The target is a bacterial STAS domain-containing protein, possibly just one domain of it. An antibody Fv meets it along a set of strands and their neighbouring loops, where hydrophobic and charged side chains lie close together. Every structure and binding outcome here comes from computation, and none from experiment.

Target sequence: MRAAMPEYYEIKIMGHLDLHWSDWFAGMKLTHLEGDETLLAGTLPDQAALHSLLERIRDLNLTLILVNCGSPSTQDADKNNKE

Starting Fv: VH: DVQLQESGPSLVKPSQTLSLTCSVTGDTSGMFFGSWIRKFPGNRLEYMGYVTLLGRTGYNPSLKSRISITRDTSKNQYYLDLNSVTTEDTATYYCANDDLDYWGQGTLVTVSA VL: DIVLTQSPATLSVTPGNSVSLSCRASQSISDELHWYQQKSHESPRLLIKYASESISGIPSRFSGSGSGTDFTLSINSVETEDFGMYFCQQEYSNPYTFGGGTKLEIK

Numbering is sequential along each chain. Antibody residues are marked VH or VL, and unmarked residues belong to the target. Each step modifies the best design so far and is compared with it.

What happens on changing VH threonine 57 to leucine and VH glycine 58 to histidine? In CDR-H2, VH Thr57 has no lasting target contact and VH Gly58 only grazes Glu34. Predicted binding is much weaker, and the pair is dropped. The complex cannot be modelled reliably, so no new contacts can be read. A ring in place of glycine may crowd the loop, but either substitution could be responsible.

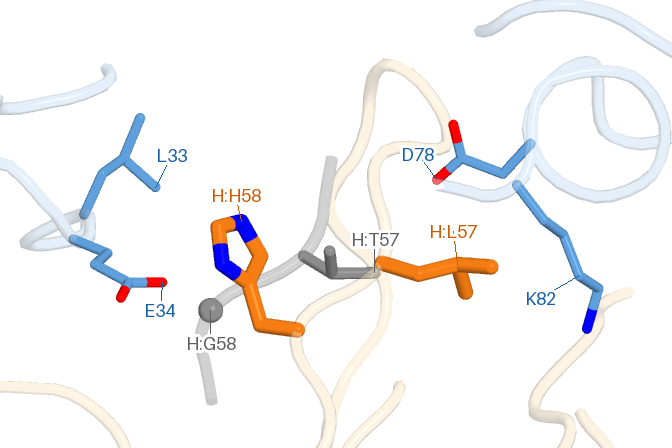
VH threonine 57 to leucine and VH glycine 58 to histidine near Leu33 and Glu34, with old side chains gray, new ones orange and target residues blue. Only one of the repeated predictions is pictured each time, with dashes for its possible hydrogen bonds; only those that persist from model to model count as bonds in the text.

How does the design respond to VH phenylalanine 32 to leucine with VL tyrosine 92 to lysine? VH Phe32, in CDR-H1, rests on Tyr8, Ala41 and Gly42. VL Tyr92, in CDR-L3, lies against His16 and makes backbone hydrogen bonds with His16 and His32. The pair greatly weakens predicted binding and is discarded. No dependable arrangement emerges. Losing a flat aromatic surface at either position could matter, as could the added charge.

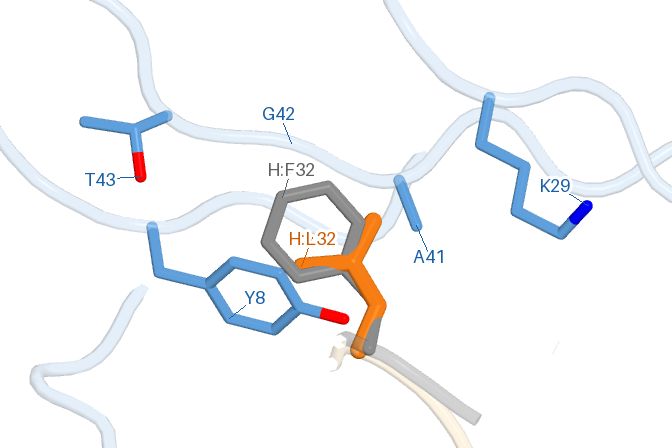
VH phenylalanine 32 to leucine, with Tyr8, Lys29, Ala41 and Gly42.

What follows from VH threonine 52 to phenylalanine? This CDR-H2 threonine sits against Glu10 and hydrogen-bonds to it. Predicted binding is weaker, so threonine stays. The ring touches Glu10, Thr31, Leu39 and Ala41 but cannot make the hydrogen bond, and VH Phe33 loses Thr31 and Leu39. The bulkier residue seems to take its neighbour's space while depriving a carboxylate of a partner.

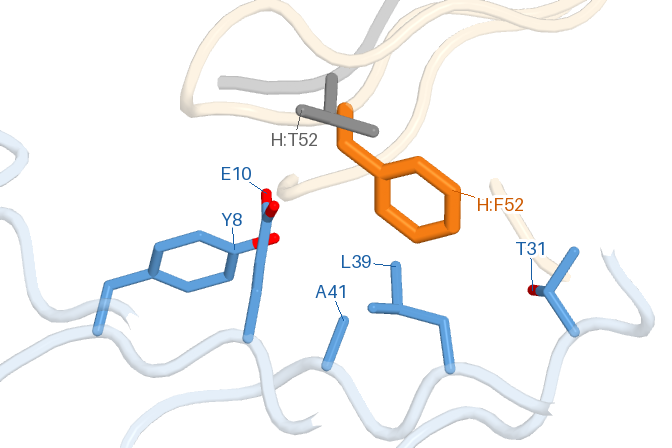
VH threonine 52 to phenylalanine, with Glu10, Thr31, Leu39 and Ala41.

What is the effect of VL asparagine 94 to glutamine? The asparagine, in CDR-L3, leans on Glu34. Predicted binding is stronger, and the substitution is carried forward. VL Gln94 touches Leu33 as well as Glu34, so its extra methylene probably supplies useful reach while keeping a neutral amide. Other contacts also adjust: VL Asp31 no longer sits near the like-charged Asp18, and VL Glu91 loses a backbone hydrogen bond to His32.

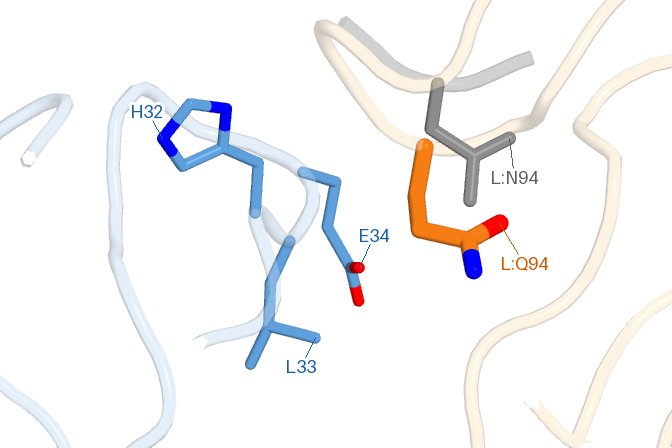
VL asparagine 94 to glutamine, with His32, Leu33 and Glu34.

Next door, what does VL serine 93 to isoleucine do? The serine only brushes His16, His32, Leu33 and Glu34. This strengthens predicted binding and joins the best design so far. VL Ile93 nestles against His16, His32 and Leu33, and the Fv shifts, giving VL Glu91 a salt bridge with Lys29 while VL Glu32 loses its hydrogen bond to His32. A branched side chain plausibly fills space that serine leaves open.

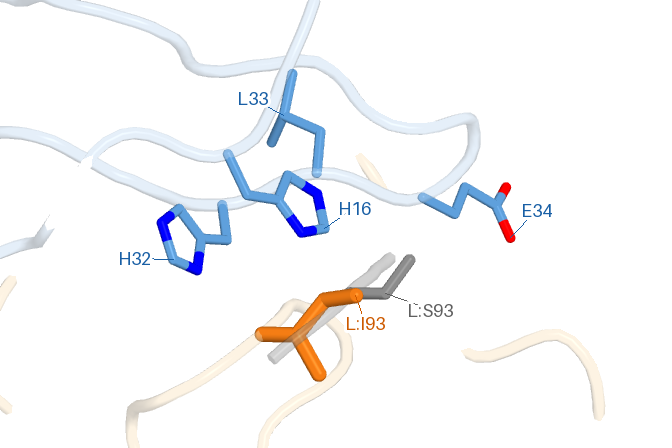
VL serine 93 to isoleucine, with His16, His32, Leu33 and Glu34.

And VL isoleucine 93 to glutamate, replacing the residue that lies against His16, His32 and Leu33? Binding is predicted to be weaker, and isoleucine is retained. Glutamate makes only glancing contact with His16 and Leu33, the Fv shifts again, and the VL Glu91 salt bridge to Lys29 disappears. A flexible, charged side chain that favors water is probably a poor filler for this spot.

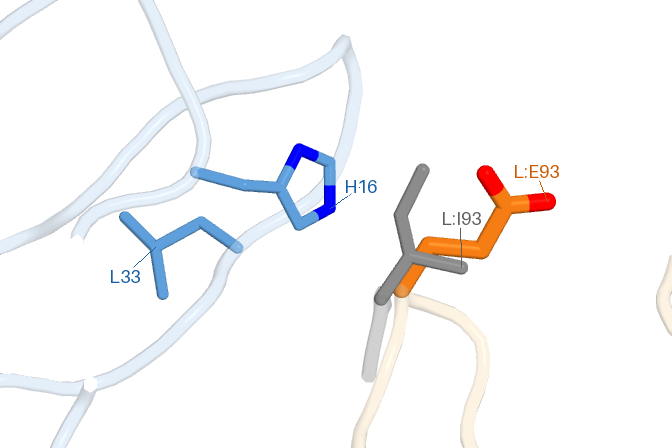
VL isoleucine 93 to glutamate near His16 and Leu33, with the old binder overlaid on the new pose.

How does VL tyrosine 92 to histidine compare? The tyrosine now rests against His32 and makes a backbone hydrogen bond with it. Predicted binding is about the same, and tyrosine stays. Histidine preserves the hydrogen bond but loses the packing, while VL Tyr50 and VL Glu91 gain contact with Leu19. The backbone bond may matter more here than the size of the ring.

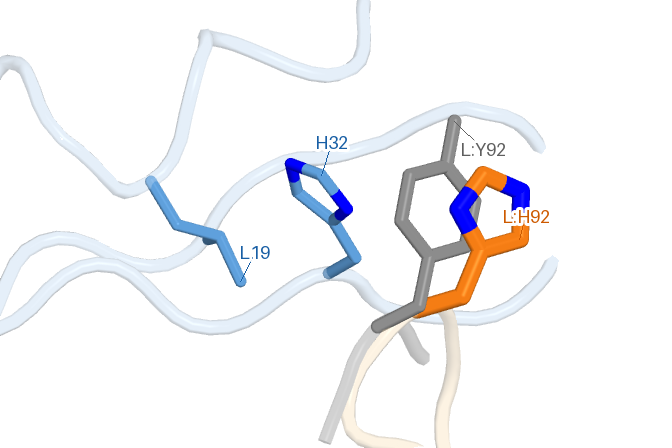
VL tyrosine 92 to histidine, with Leu19 and His32.

What about the same exchange further along CDR-L3, VL tyrosine 96 to histidine? This tyrosine just skims Thr31. The result is weaker predicted binding, so it is set aside. Histidine has no persistent target contact, but so small a loss hardly explains the outcome. The tyrosine may support the loop or the pairing of VH with VL.

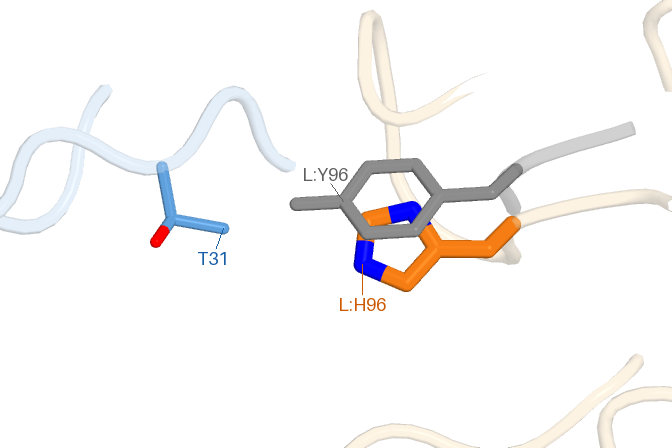
VL tyrosine 96 to histidine, with Thr31.

What comes of VH leucine 53 to valine? The leucine, in CDR-H2, lies against Tyr8. Predicted binding is essentially unchanged, and leucine is kept. Valine still meets Tyr8 and adds a backbone hydrogen bond to Glu10, while Lys29 exchanges VL Glu91 for VH Asp98 as a salt-bridge partner. A shorter hydrophobic side chain appears sufficient beside Tyr8.

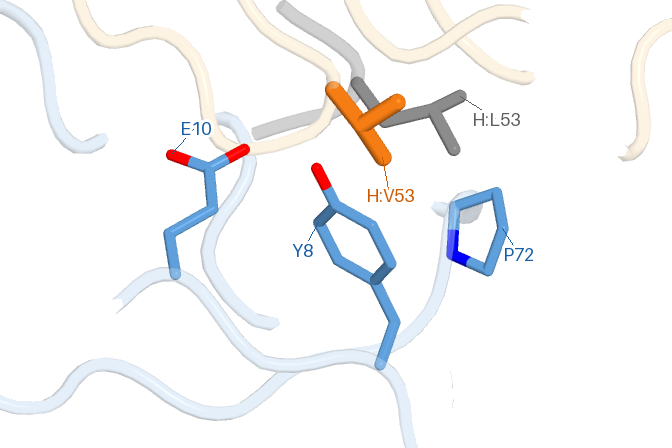
VH leucine 53 to valine, with Tyr8, Glu10 and Pro72.

What happens with VH arginine 56 to leucine and VL glutamate 91 to glycine together? VH Arg56, in CDR-H2, forms a salt bridge with Glu10, hydrogen-bonds to Asn68 and touches Leu39 and Leu66, but sits near the positive Lys12. VL Glu91, in CDR-L3, forms a salt bridge with Lys29. Predicted binding is stronger, and both substitutions are adopted.

VH Leu56 rests against Lys12, and VL Gly91 scarcely reaches Leu19. VH Asp98 now pairs with Lys29, VH Phe32 touches that lysine, and VH Leu53 gains a backbone hydrogen bond to Glu10. Relieving the repulsion at Lys12 may help, and the glutamate may be dispensable because VH aspartates can serve Lys29. Neither substitution is tested alone, so neither can be given the credit.

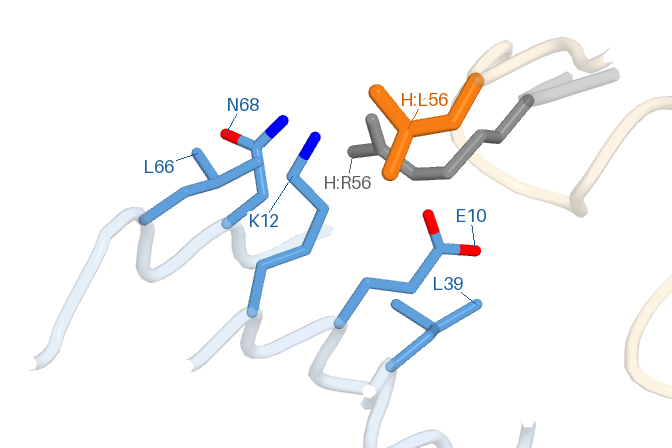
VH arginine 56 to leucine, with Glu10, Lys12, Leu39, Leu66 and Asn68.

Where does VL isoleucine 93 to threonine lead? The isoleucine still contacts His16, His32 and Leu33. Predicted binding holds about level, and isoleucine remains. Threonine sits against His32 and hydrogen-bonds to its backbone, which may offset the lost hydrophobic contact. Both residues are uncharged, branch close to the backbone and fit against His32, a combination that serine and glutamate lack.

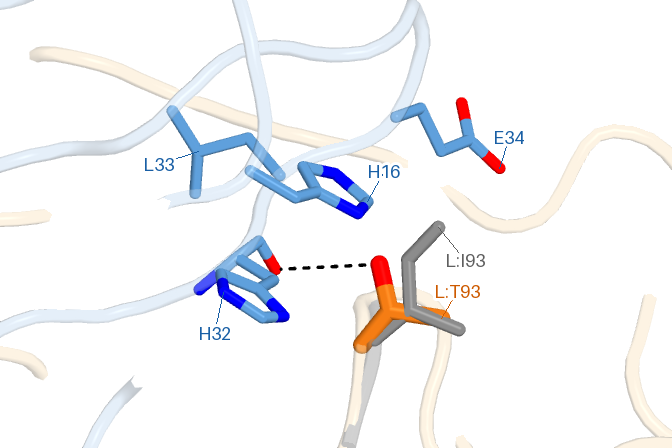
VL isoleucine 93 to threonine, with His16, His32, Leu33 and Glu34.

How does VH aspartate 99 to alanine fare alongside VL tyrosine 92 to histidine? VH Asp99, in CDR-H3, forms a salt bridge with Lys29, while VL Tyr92 has its packing and backbone hydrogen bond with His32. Together they weaken predicted binding, and neither is kept. Alanine hardly reaches Lys29, whereas histidine retains the backbone bond. The lost salt bridge is the likelier cause, since the histidine alone made little difference earlier, though in a somewhat different design.

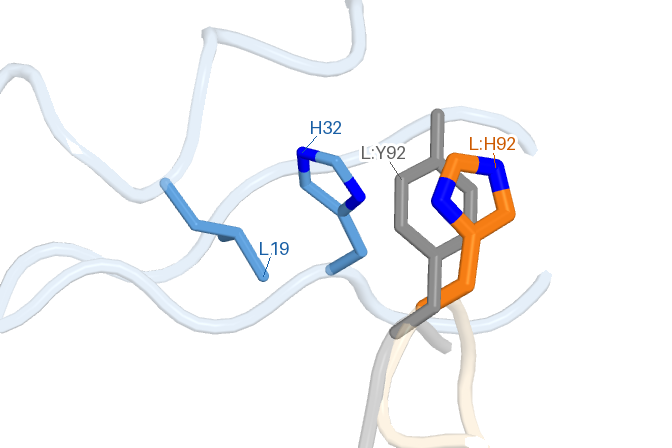
VL tyrosine 92 to histidine, with Leu19 and His32.

What does VH leucine 53 to methionine bring? The leucine now combines its Tyr8 contact with a backbone hydrogen bond to Glu10. There is no clear change in predicted binding, so leucine stays. Methionine reproduces both interactions. Taken with valine, this suggests that the position accepts hydrophobic side chains of several shapes.

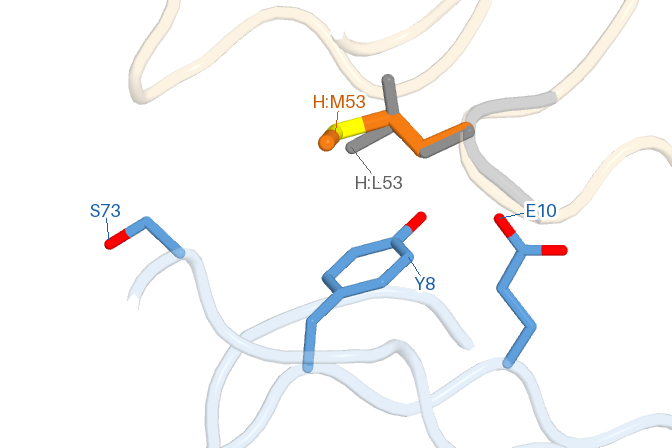
VH leucine 53 to methionine, with Tyr8, Glu10 and Ser73.

How does VH leucine 56 to isoleucine affect a position that leans on Lys12? Predicted binding is much the same, and leucine is retained. Isoleucine makes the same contact. Either isomer can presumably lie along the lysine's hydrocarbon stem without bringing another positive charge near it.

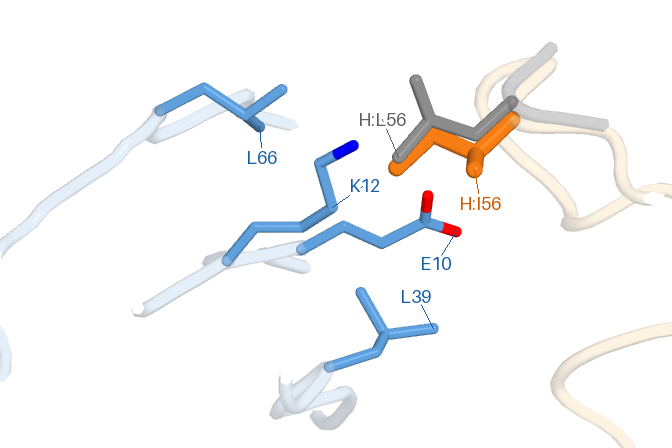
VH leucine 56 to isoleucine, with Glu10, Lys12, Leu39 and Leu66.

What results from VH threonine 52 to serine? The threonine touches Glu10 and hydrogen-bonds to it. The two are comparable in predicted binding, and threonine is kept. Serine gives up the packing but preserves the hydrogen bond, and VH Leu56 gains contact with Leu39. Set beside the phenylalanine result, this points to a small side chain with a hydroxyl as the useful feature.

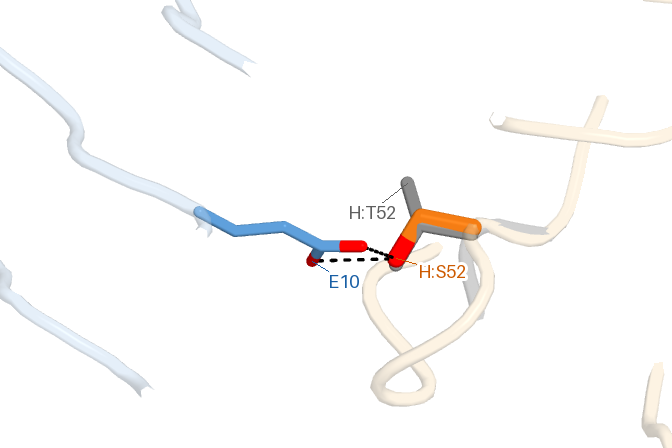
VH threonine 52 to serine near Glu10, with the old binder overlaid on the new pose.

What is the consequence of VH phenylalanine 33 to asparagine? This CDR-H1 ring rests on Thr31. Predicted binding comes out weaker, and phenylalanine stays. Asparagine only grazes Tyr8, and the neighbouring VH Phe32 loses Tyr8, Lys29 and Ala41. The ring at VH position 33 therefore seems to help seat its neighbour as well as covering the target itself.

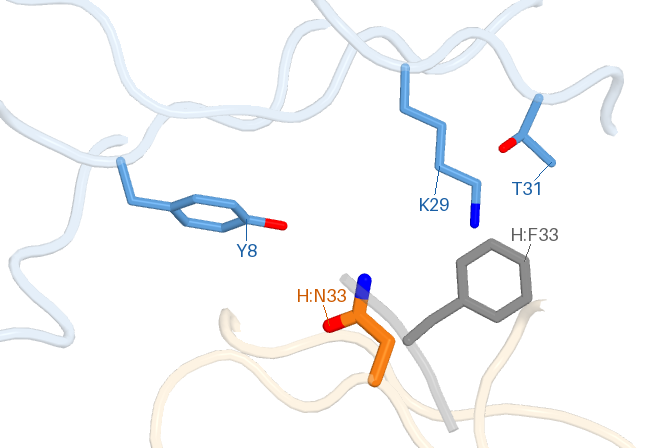
VH phenylalanine 33 to asparagine, with Tyr8, Lys29 and Thr31.

How does VL tyrosine 50 to phenylalanine turn out? At this point the CDR-L2 tyrosine has no consistent contact with the target. Predicted binding stays about where it was, and the substitution is not adopted. The Fv shifts and phenylalanine meets His20, suggesting that neither this contact nor the missing hydroxyl counts for much.

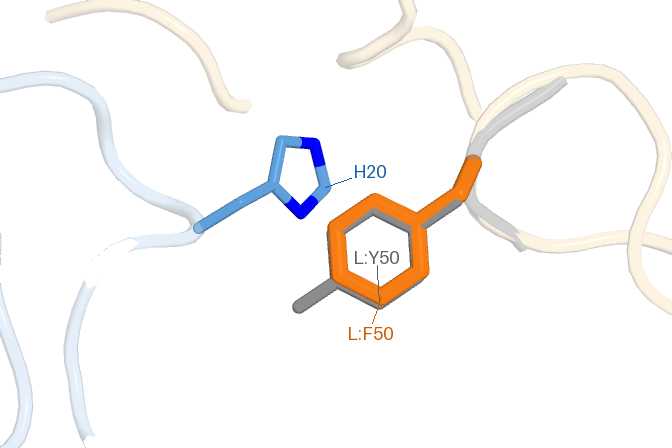
VL tyrosine 50 to phenylalanine, with His20.

The best design overall carries VH arginine 56 to leucine, VL glutamate 91 to glycine, VL serine 93 to isoleucine and VL asparagine 94 to glutamine. Its predicted binding is much stronger than that of the starting Fv, and its interface is modelled with confidence.

Final Fv: VH: DVQLQESGPSLVKPSQTLSLTCSVTGDTSGMFFGSWIRKFPGNRLEYMGYVTLLGLTGYNPSLKSRISITRDTSKNQYYLDLNSVTTEDTATYYCANDDLDYWGQGTLVTVSA VL: DIVLTQSPATLSVTPGNSVSLSCRASQSISDELHWYQQKSHESPRLLIKYASESISGIPSRFSGSGSGTDFTLSINSVETEDFGMYFCQQGYIQPYTFGGGTKLEIK

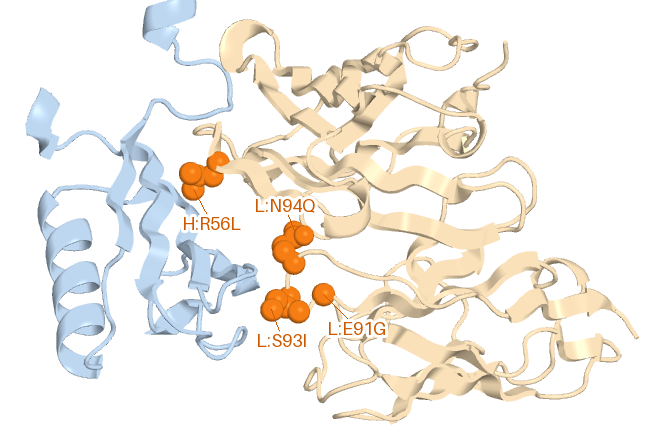
The whole final complex, with the target pale blue, the binder pale orange and side chains that differ from the start as orange spheres.

On the VH side, the predictions favor keeping the rings of VH Phe32, over Tyr8, Lys29, Ala41 and Gly42, and VH Phe33, over Thr31. Glu10 is best met by a small hydroxyl residue at VH position 52, supported by backbone hydrogen bonds from VH Leu53 and VH Leu54, whose hydrophobic side chains cover Tyr8. Lys29 pairs with the acidic VH Asp98 and VH Asp99. Leucine or isoleucine at VH position 56 suits Lys12, although the gain over arginine is seen only together with VL Gly91.

On the VL side, the predictions favor a close fit to His32 and Leu33: tyrosine or histidine at position 92 keeping its backbone hydrogen bond, isoleucine or threonine at 93, and glutamine at 94. They argue against bulk at VH position 52, a small polar residue at VH position 33, glutamate at VL position 93 and histidine in place of VL Tyr96. Caution also applies to removing the charge of VH Asp99, and to the paired substitutions at VH positions 57 and 58 and at VH position 32 with VL position 92, where the individual effects remain unresolved.